# A nanobody against a YdhG-like protein

The target is a YdhG-like domain-containing protein from Chloroflexota.

Target sequence: MPLHQDSPTVLSVIDGMTKKRRALVMRLREIVLSLGGVEERTLYDHFCREWTPAFYTRGTQLCHVHDFGADLRATMFVGMKTLEPFIMASDGLSLENHRMVAETPAPRNTKELRMPITSMKDVDEFVALVRVKWEFVHRAGV

Starting nanobody, numbered sequentially along the chain: DVQLVESGGGLVQPGGSLRLSCAASESISSIKALAWYRQGPGEQRELVAVIILPEIIYYADSVKGRFTISRDNAKNMVYLLMSNLRPEDTAVYYCNRGPNGPWGQGTQVTVSS

The two are predicted to dock like this:
Amino acid sequence: MPLHQDSPTVLSVIDGMTKKRRALVMRLREIVLSLGGVEERTLYDHFCREWTPAFYTRGTQLCHVHDFGADLRATMFVGMKTLEPFIMASDGLSLENHRMVAETPAPRNTKELRMPITSMKDVDEFVALVRVKWEFVHRAGV
Amino acid sequence: DVQLVESGGGLVQPGGSLRLSCAASESISSIKALAWYRQGPGEQRELVAVIILPEIIYYADSVKGRFTISRDNAKNMVYLLMSNLRPEDTAVYYCNRGPNGPWGQGTQVTVSS
Repeated sequence: MPLHQDSPTVLSVIDGMTKKRRALVMRLREIVLSLGGVEERTLYDHFCREWTPAFYTRGTQLCHVHDFGADLRATMFVGMKTLEPFIMASDGLSLENHRMVAETPAPRNTKELRMPITSMKDVDEFVALVRVKWEFVHRAGV
Repeated sequence: DVQLVESGGGLVQPGGSLRLSCAASESISSIKALAWYRQGPGEQRELVAVIILPEIIYYADSVKGRFTISRDNAKNMVYLLMSNLRPEDTAVYYCNRGPNGPWGQGTQVTVSS
């Protein structure tokens, strides 16, 4: 039984974006899929009435991307007791990324990192965070 | 490949203080993030504190207000000043530049009456 009978593919959603946003989101997708063990799907956002690309590893959402028309935004959820300490201990992230994670509020013990994507630099900054989350999910341990 | 060697552990009573040191085999001035971790008996290794140049310091909730991380780039040293120690702070403490290792031998801290 299908989960969403007429849900589009991630590629078809990206194809509907402007030329510049297509390039940005395709780059993001390419890097995220290259991490290995990543499943892509689309999620329906009832407020925007649009399907959004989302990426998962081992059942955990790595990130999702919204094209709001006015802006393009990538989002990653960070649990304060688990993923946040792992991110803050990573030495491969920019100061801007560390500051954003430290300063993002967590009203329910989960930070919602929202990053506007306007350039390939923004893509690179965002996927660096996604890579750390992927490492967290795939870490050796009990 | 920087090597980090922990020292300064020991036996202290509850409420006591202890300063841990981490000596680096080469310059740490270009290393952006340096951290202390600990692993108690039968537990997973957990982050205690991280210092991120130039200005970000982050502490685990369990040690906030009691522990202070600092670094001295000129001496290639990282420190953890532990105050108001509790039995649950008993662990092997590790210094590292990331969460994934490699890990040194660590330094044992034991808090007991």

All structures and outcomes here come from computation, not measurement.

## CDR1 and the target's loop

How does binding shift with S to L at binder position 29, where serine has no lasting contact with the target?

No shift is predicted. Leucine finds no steady partner either, and the starting design remains the running best.

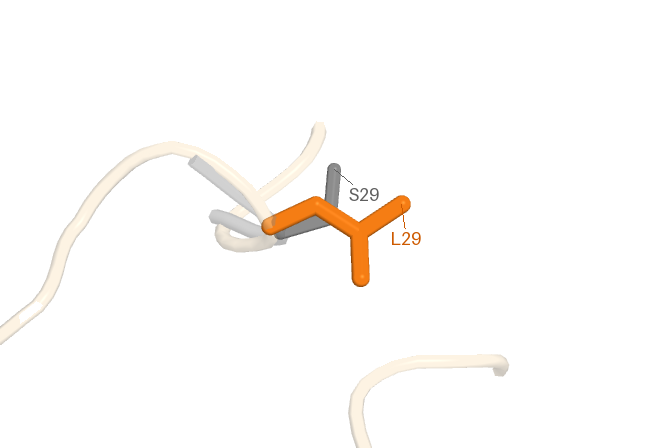
S to L at position 29, old side chain gray and new orange, with no target residue (blue elsewhere) near enough to draw. Each close-up shows one of several predicted models, with close polar atoms joined by dashes; a bond that most other predictions lack is treated as absent in the text.

Would ordering K to M at position 32, where lysine grazes target D91, L93, S94 and L95, give me a better binder?

No, it is predicted to be worse. The model cannot place it confidently, so lysine may matter more here than its faint contacts suggest.

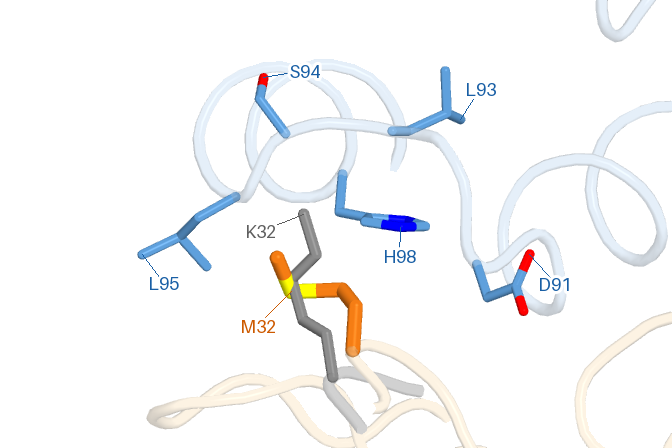
K to M at position 32, near target D91, L93 and L95.

Should I prioritize K to L at position 32, replacing the same lightly touching lysine?

No, predicted binding falls, again with an uncertain pose. Neither hydrophobic replacement suits the starting design, so lysine stays.

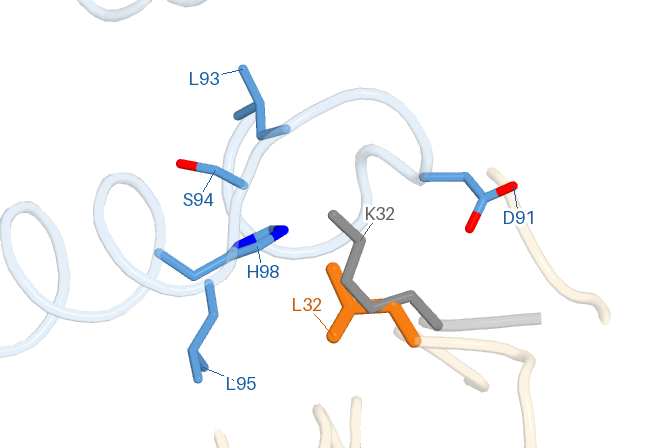
K to L at position 32, near target D91, L93 and L95.

## Around the target's F86, M88 and D91

Binder V50 rests against target M88, and binder P99 against target F86 and A89. Is a design with V to S at position 50 and P to N at position 99 stronger than the running best?

Yes, it is predicted to be stronger and becomes the running best. Binder S50 hydrogen-bonds to the backbone of target M88, a residue that binder I52 now also touches. Binder N99 bonds to the backbone of target F86 while keeping proline's packing partners. Small polar side chains probably satisfy exposed backbone groups, though neither mutation can be credited alone.

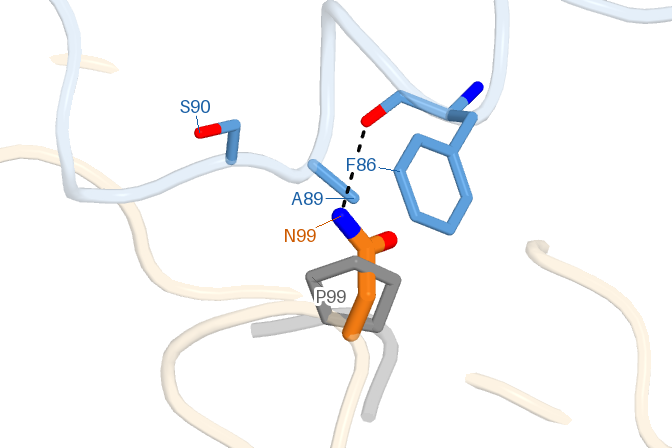
P to N at position 99, near target F86, A89 and S90.

Binder P54 touches target L95, while binder Y58 starts out against target E84, P85 and M88. What happens with P to R at position 54 and Y to N at position 58?

Predicted binding drops sharply, and no reliable pose emerges. Losing either proline's rigidity or tyrosine's broad surface could be responsible.

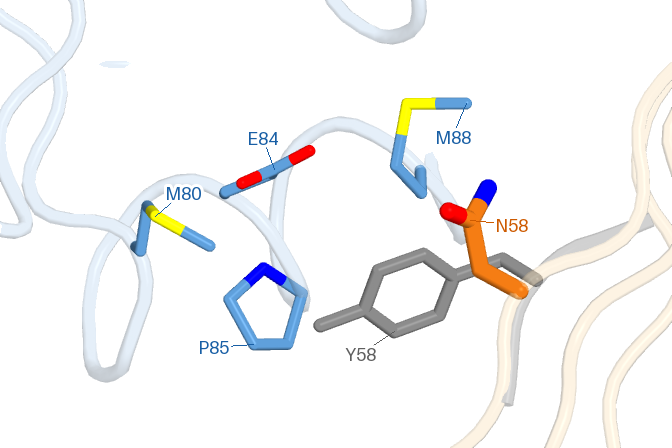
Y to N at position 58, near target E84, P85 and M88.

Binder I31 brushes target D91, which binder A33 holds through packing and a backbone hydrogen bond. Would I to N at position 31 with A to H at position 33 give a better binder?

No, the prediction is far worse, with no dependable placement. Histidine may crowd the target's loop, although the other mutation could contribute.

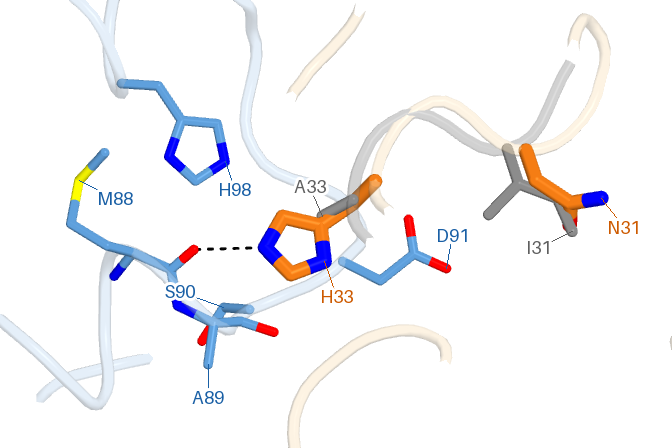
I to N at position 31 and A to H at position 33, near target A89, S90 and D91.

Should I prioritize N to R at position 99, where asparagine bonds to the target's backbone and lies against its F86 and A89?

No, computed binding falls steeply and the pose becomes uncertain. Arginine is probably too long to reproduce asparagine's close fit.

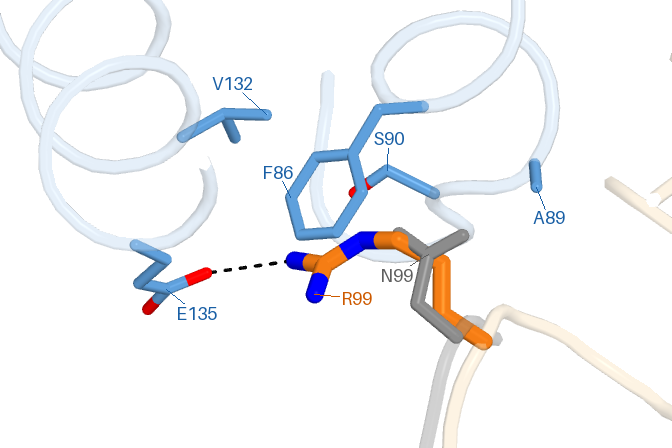
N to R at position 99, near target F86, A89 and E135.

Does A to H at position 33 with Y to A at position 58, replacing residues against target D91 and M88 respectively, beat the running best?

No, it is predicted to be much weaker and cannot be placed reliably. Both histidine designs fare badly, but neither isolates that mutation, and this one also removes an aromatic ring.

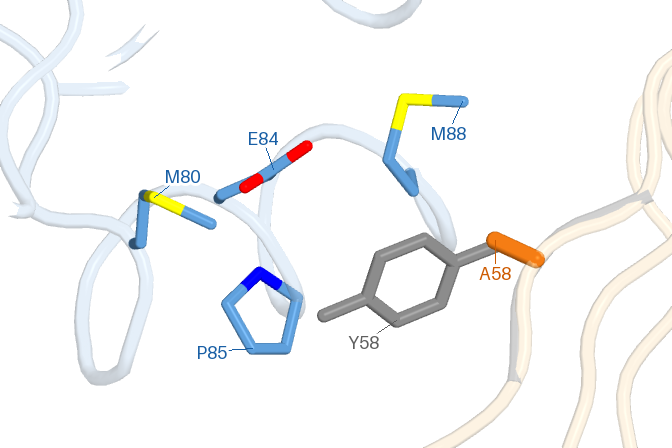
Y to A at position 58, overlaid on the earlier pose, near target E84, P85 and M88.

## Along the target's L95, H98 and R99

In the running best, binder K32 makes a backbone hydrogen bond to target D91 and bonds to the backbone of target L93. How does K to M at position 32 shift binding now?

Predicted binding holds level, and lysine stays. Methionine keeps the D91 bond and trades the L93 bond for packing against target L95 and H98. The same mutation hurts the starting design, so binder S50 and N99 may provide enough anchoring to tolerate it.

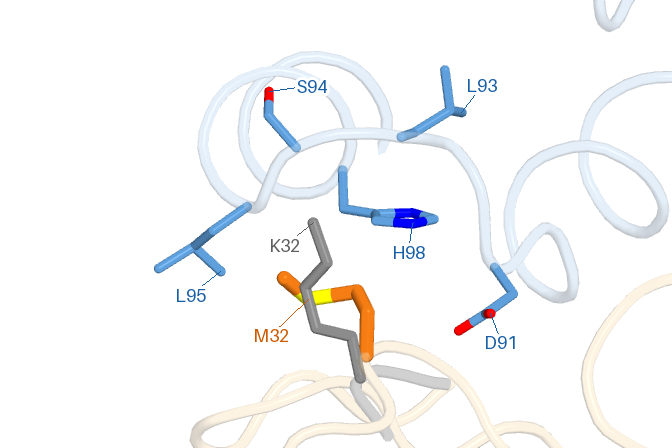
K to M at position 32, near target D91, L95 and H98.

Would ordering I to F at position 56, where isoleucine sits against target L95, H98 and R99, improve my binder?

Yes, the predicted improvement is large, making this the running best. Phenylalanine keeps those partners and reaches target M88 and A102, probably because its ring covers the patch more fully. Nearby, binder K32 gains packing against target D91, and binder L47 against target M88. The gain comes despite binder A33 losing its backbone bond, and binder I52 and P54 leaving target M88 and L95, respectively.

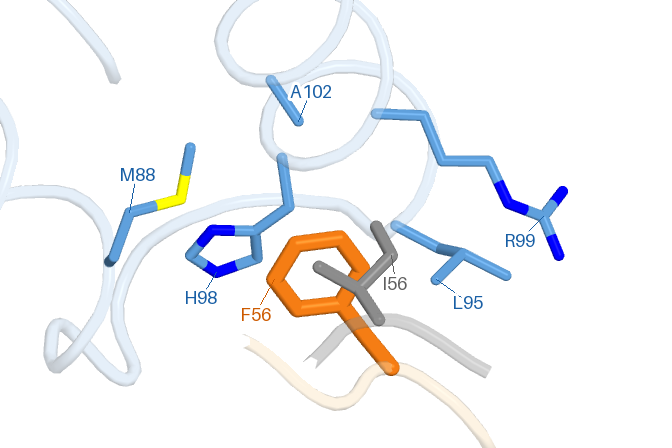
I to F at position 56, near target M88, L95, H98, R99 and A102.

Binder K32 now engages target D91 and L93, while binder G98 skims target A89. Are K to R at position 32 and G to L at position 98 worth prioritizing together?

No, predicted binding falls greatly, leaving no trustworthy pose. Arginine may miss lysine's bonding geometry, or leucine may distort CDR3.

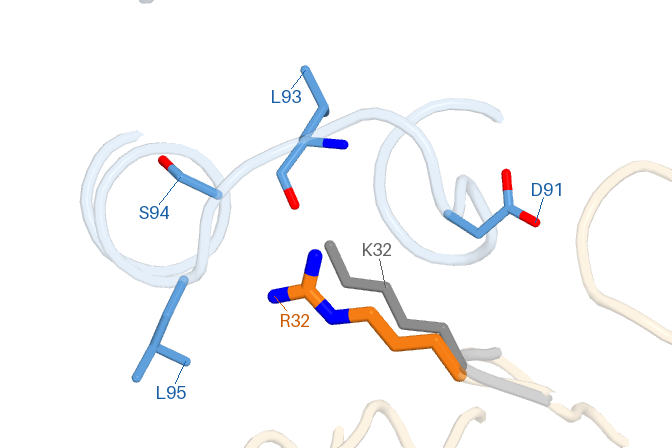
K to R at position 32, overlaid on the earlier pose, near target D91 and L93.

Is K to H at position 32 alone, at those same target D91 and L93 contacts, stronger than the running best?

No, it is modelled as far weaker. Histidine only grazes both residues and seems too short to replace lysine's hydrogen bond. Renewed packing of binder P54 and Y58 against target L95 and E84 does not compensate.

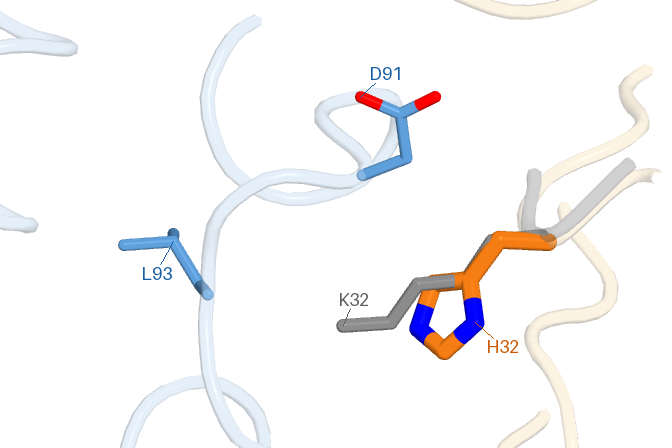
K to H at position 32, near target D91 and L93.

Binder I52 leans on target H98, and binder F56 spans the patch from target M88 to A102. Which way does binding move with I to S at position 52 and F to V at position 56?

It moves far downward in the prediction, without a convincing pose. Shrinking both side chains probably hollows out the hydrophobic center of the interface.

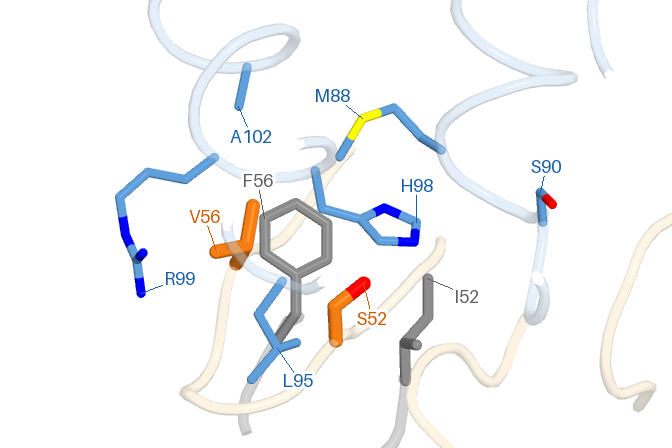
I to S at position 52 and F to V at position 56, near target M88, H98 and A102.

## CDR3 and the rim of the interface

Would G to R at position 98, where the binder's glycine just reaches target A89, be a better design to order?

No, it is expected to bind far worse. Arginine merely brushes target D91, while binder N99 loses its bond to target F86 and its packing against target A89. Glycine probably permits the loop shape that positions its neighbor.

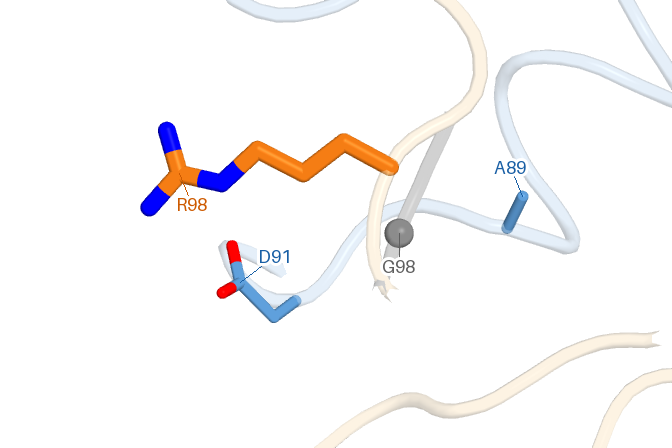
G to R at position 98, near target A89 and D91.

Should I favor N to V at position 100, where asparagine lightly touches target F86?

There is no particular reason to, as predicted binding is about the same. Valine makes no persistent contact and is not carried forward.

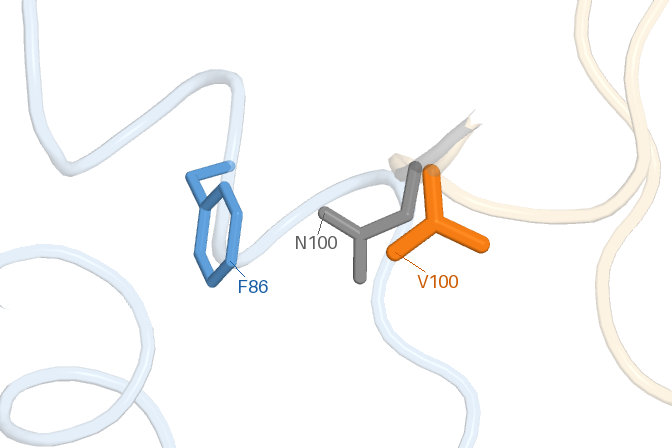
N to V at position 100, near target F86.

Binder E55 lies against target L95 and forms a salt bridge with target R99. Does E to W at position 55, with N to Y at position 100 beside target F86, make a stronger binder?

No, it is predicted to be weaker. Tyrosine settles against target F86 and hydrogen-bonds to target E135, but tryptophan hardly reaches target L95 and R99, and binder F56 loses its packing with both. Losing the salt bridge and nearby packing probably outweighs tyrosine's new contacts.

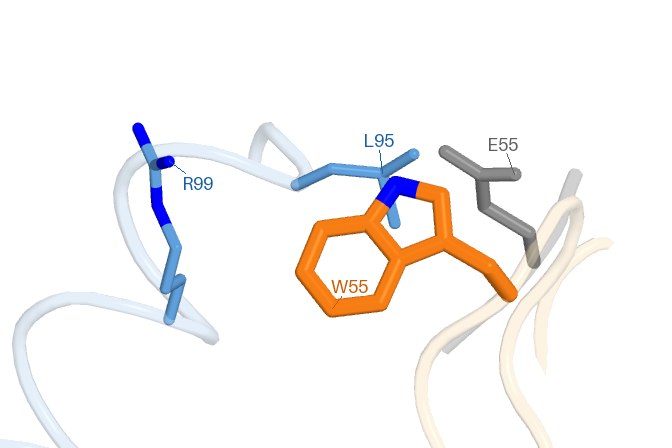
E to W at position 55, near target L95 and R99.

How does binding respond to N to K at position 100, replacing that faint contact with target F86?

Predicted binding shifts upward, and this becomes the running best. Lysine only grazes target E135, so direct contacts explain little. Attraction between their opposite charges is a possible reason.

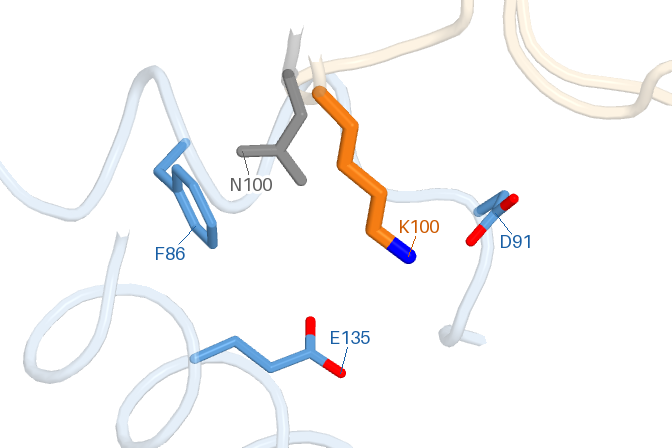
N to K at position 100, near target F86, D91 and E135.

Binder A33 rests on target D91, while binder L53 has no steady partner. Would ordering A to V at position 33 with L to G at position 53 get me a better binder?

No, the prediction is equivalent, so neither mutation is kept. Valine touches target A89 and D91, and glycine stays out of contact. Binder I52 and Y58 regain target M88 and E84, and binder N99 bonds to target S90, but binder K32 loses its packing against target D91. Extra contacts need not improve a design.

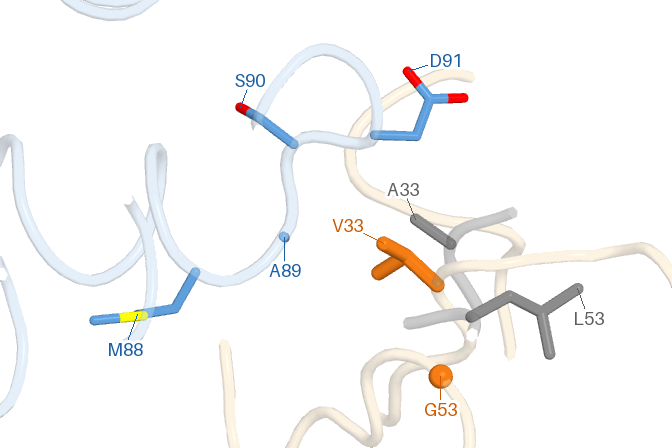
A to V at position 33 and L to G at position 53, with target A89, S90 and D91.

## The whole interface

The best design carries V to S at position 50, I to F at position 56, P to N at position 99 and N to K at position 100. It has a confidently modelled interface and is predicted to bind far better than the start.

Final sequence: DVQLVESGGGLVQPGGSLRLSCAASESISSIKALAWYRQGPGEQRELVASIILPEFIYYADSVKGRFTISRDNAKNMVYLLMSNLRPEDTAVYYCNRGNKGPWGQGTQVTVSS

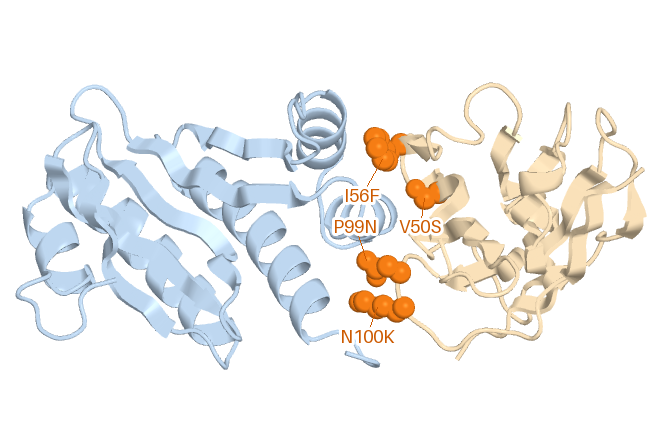
The final complex, target pale blue and binder pale orange, with mutated side chains as orange spheres.

The predictions favor a hydrophobic center, with binder F56 across target M88, L95, H98 and R99, supported by binder L47, I52 and Y58. Beside it, they favor small polar side chains, binder S50 and N99, that bond to the target's backbone. Charged residues suit the rim: binder K32 at the target's D91 and L93, binder E55 paired with target R99, and binder K100 near target E135.

They argue against arginine at binder position 98 or 99 and against replacing lysine at 32, where methionine at best breaks even. Paired mutations also suggest, less certainly, avoiding histidine at 33, loss of the salt bridge at 55, and smaller side chains at 52, 56 and 58.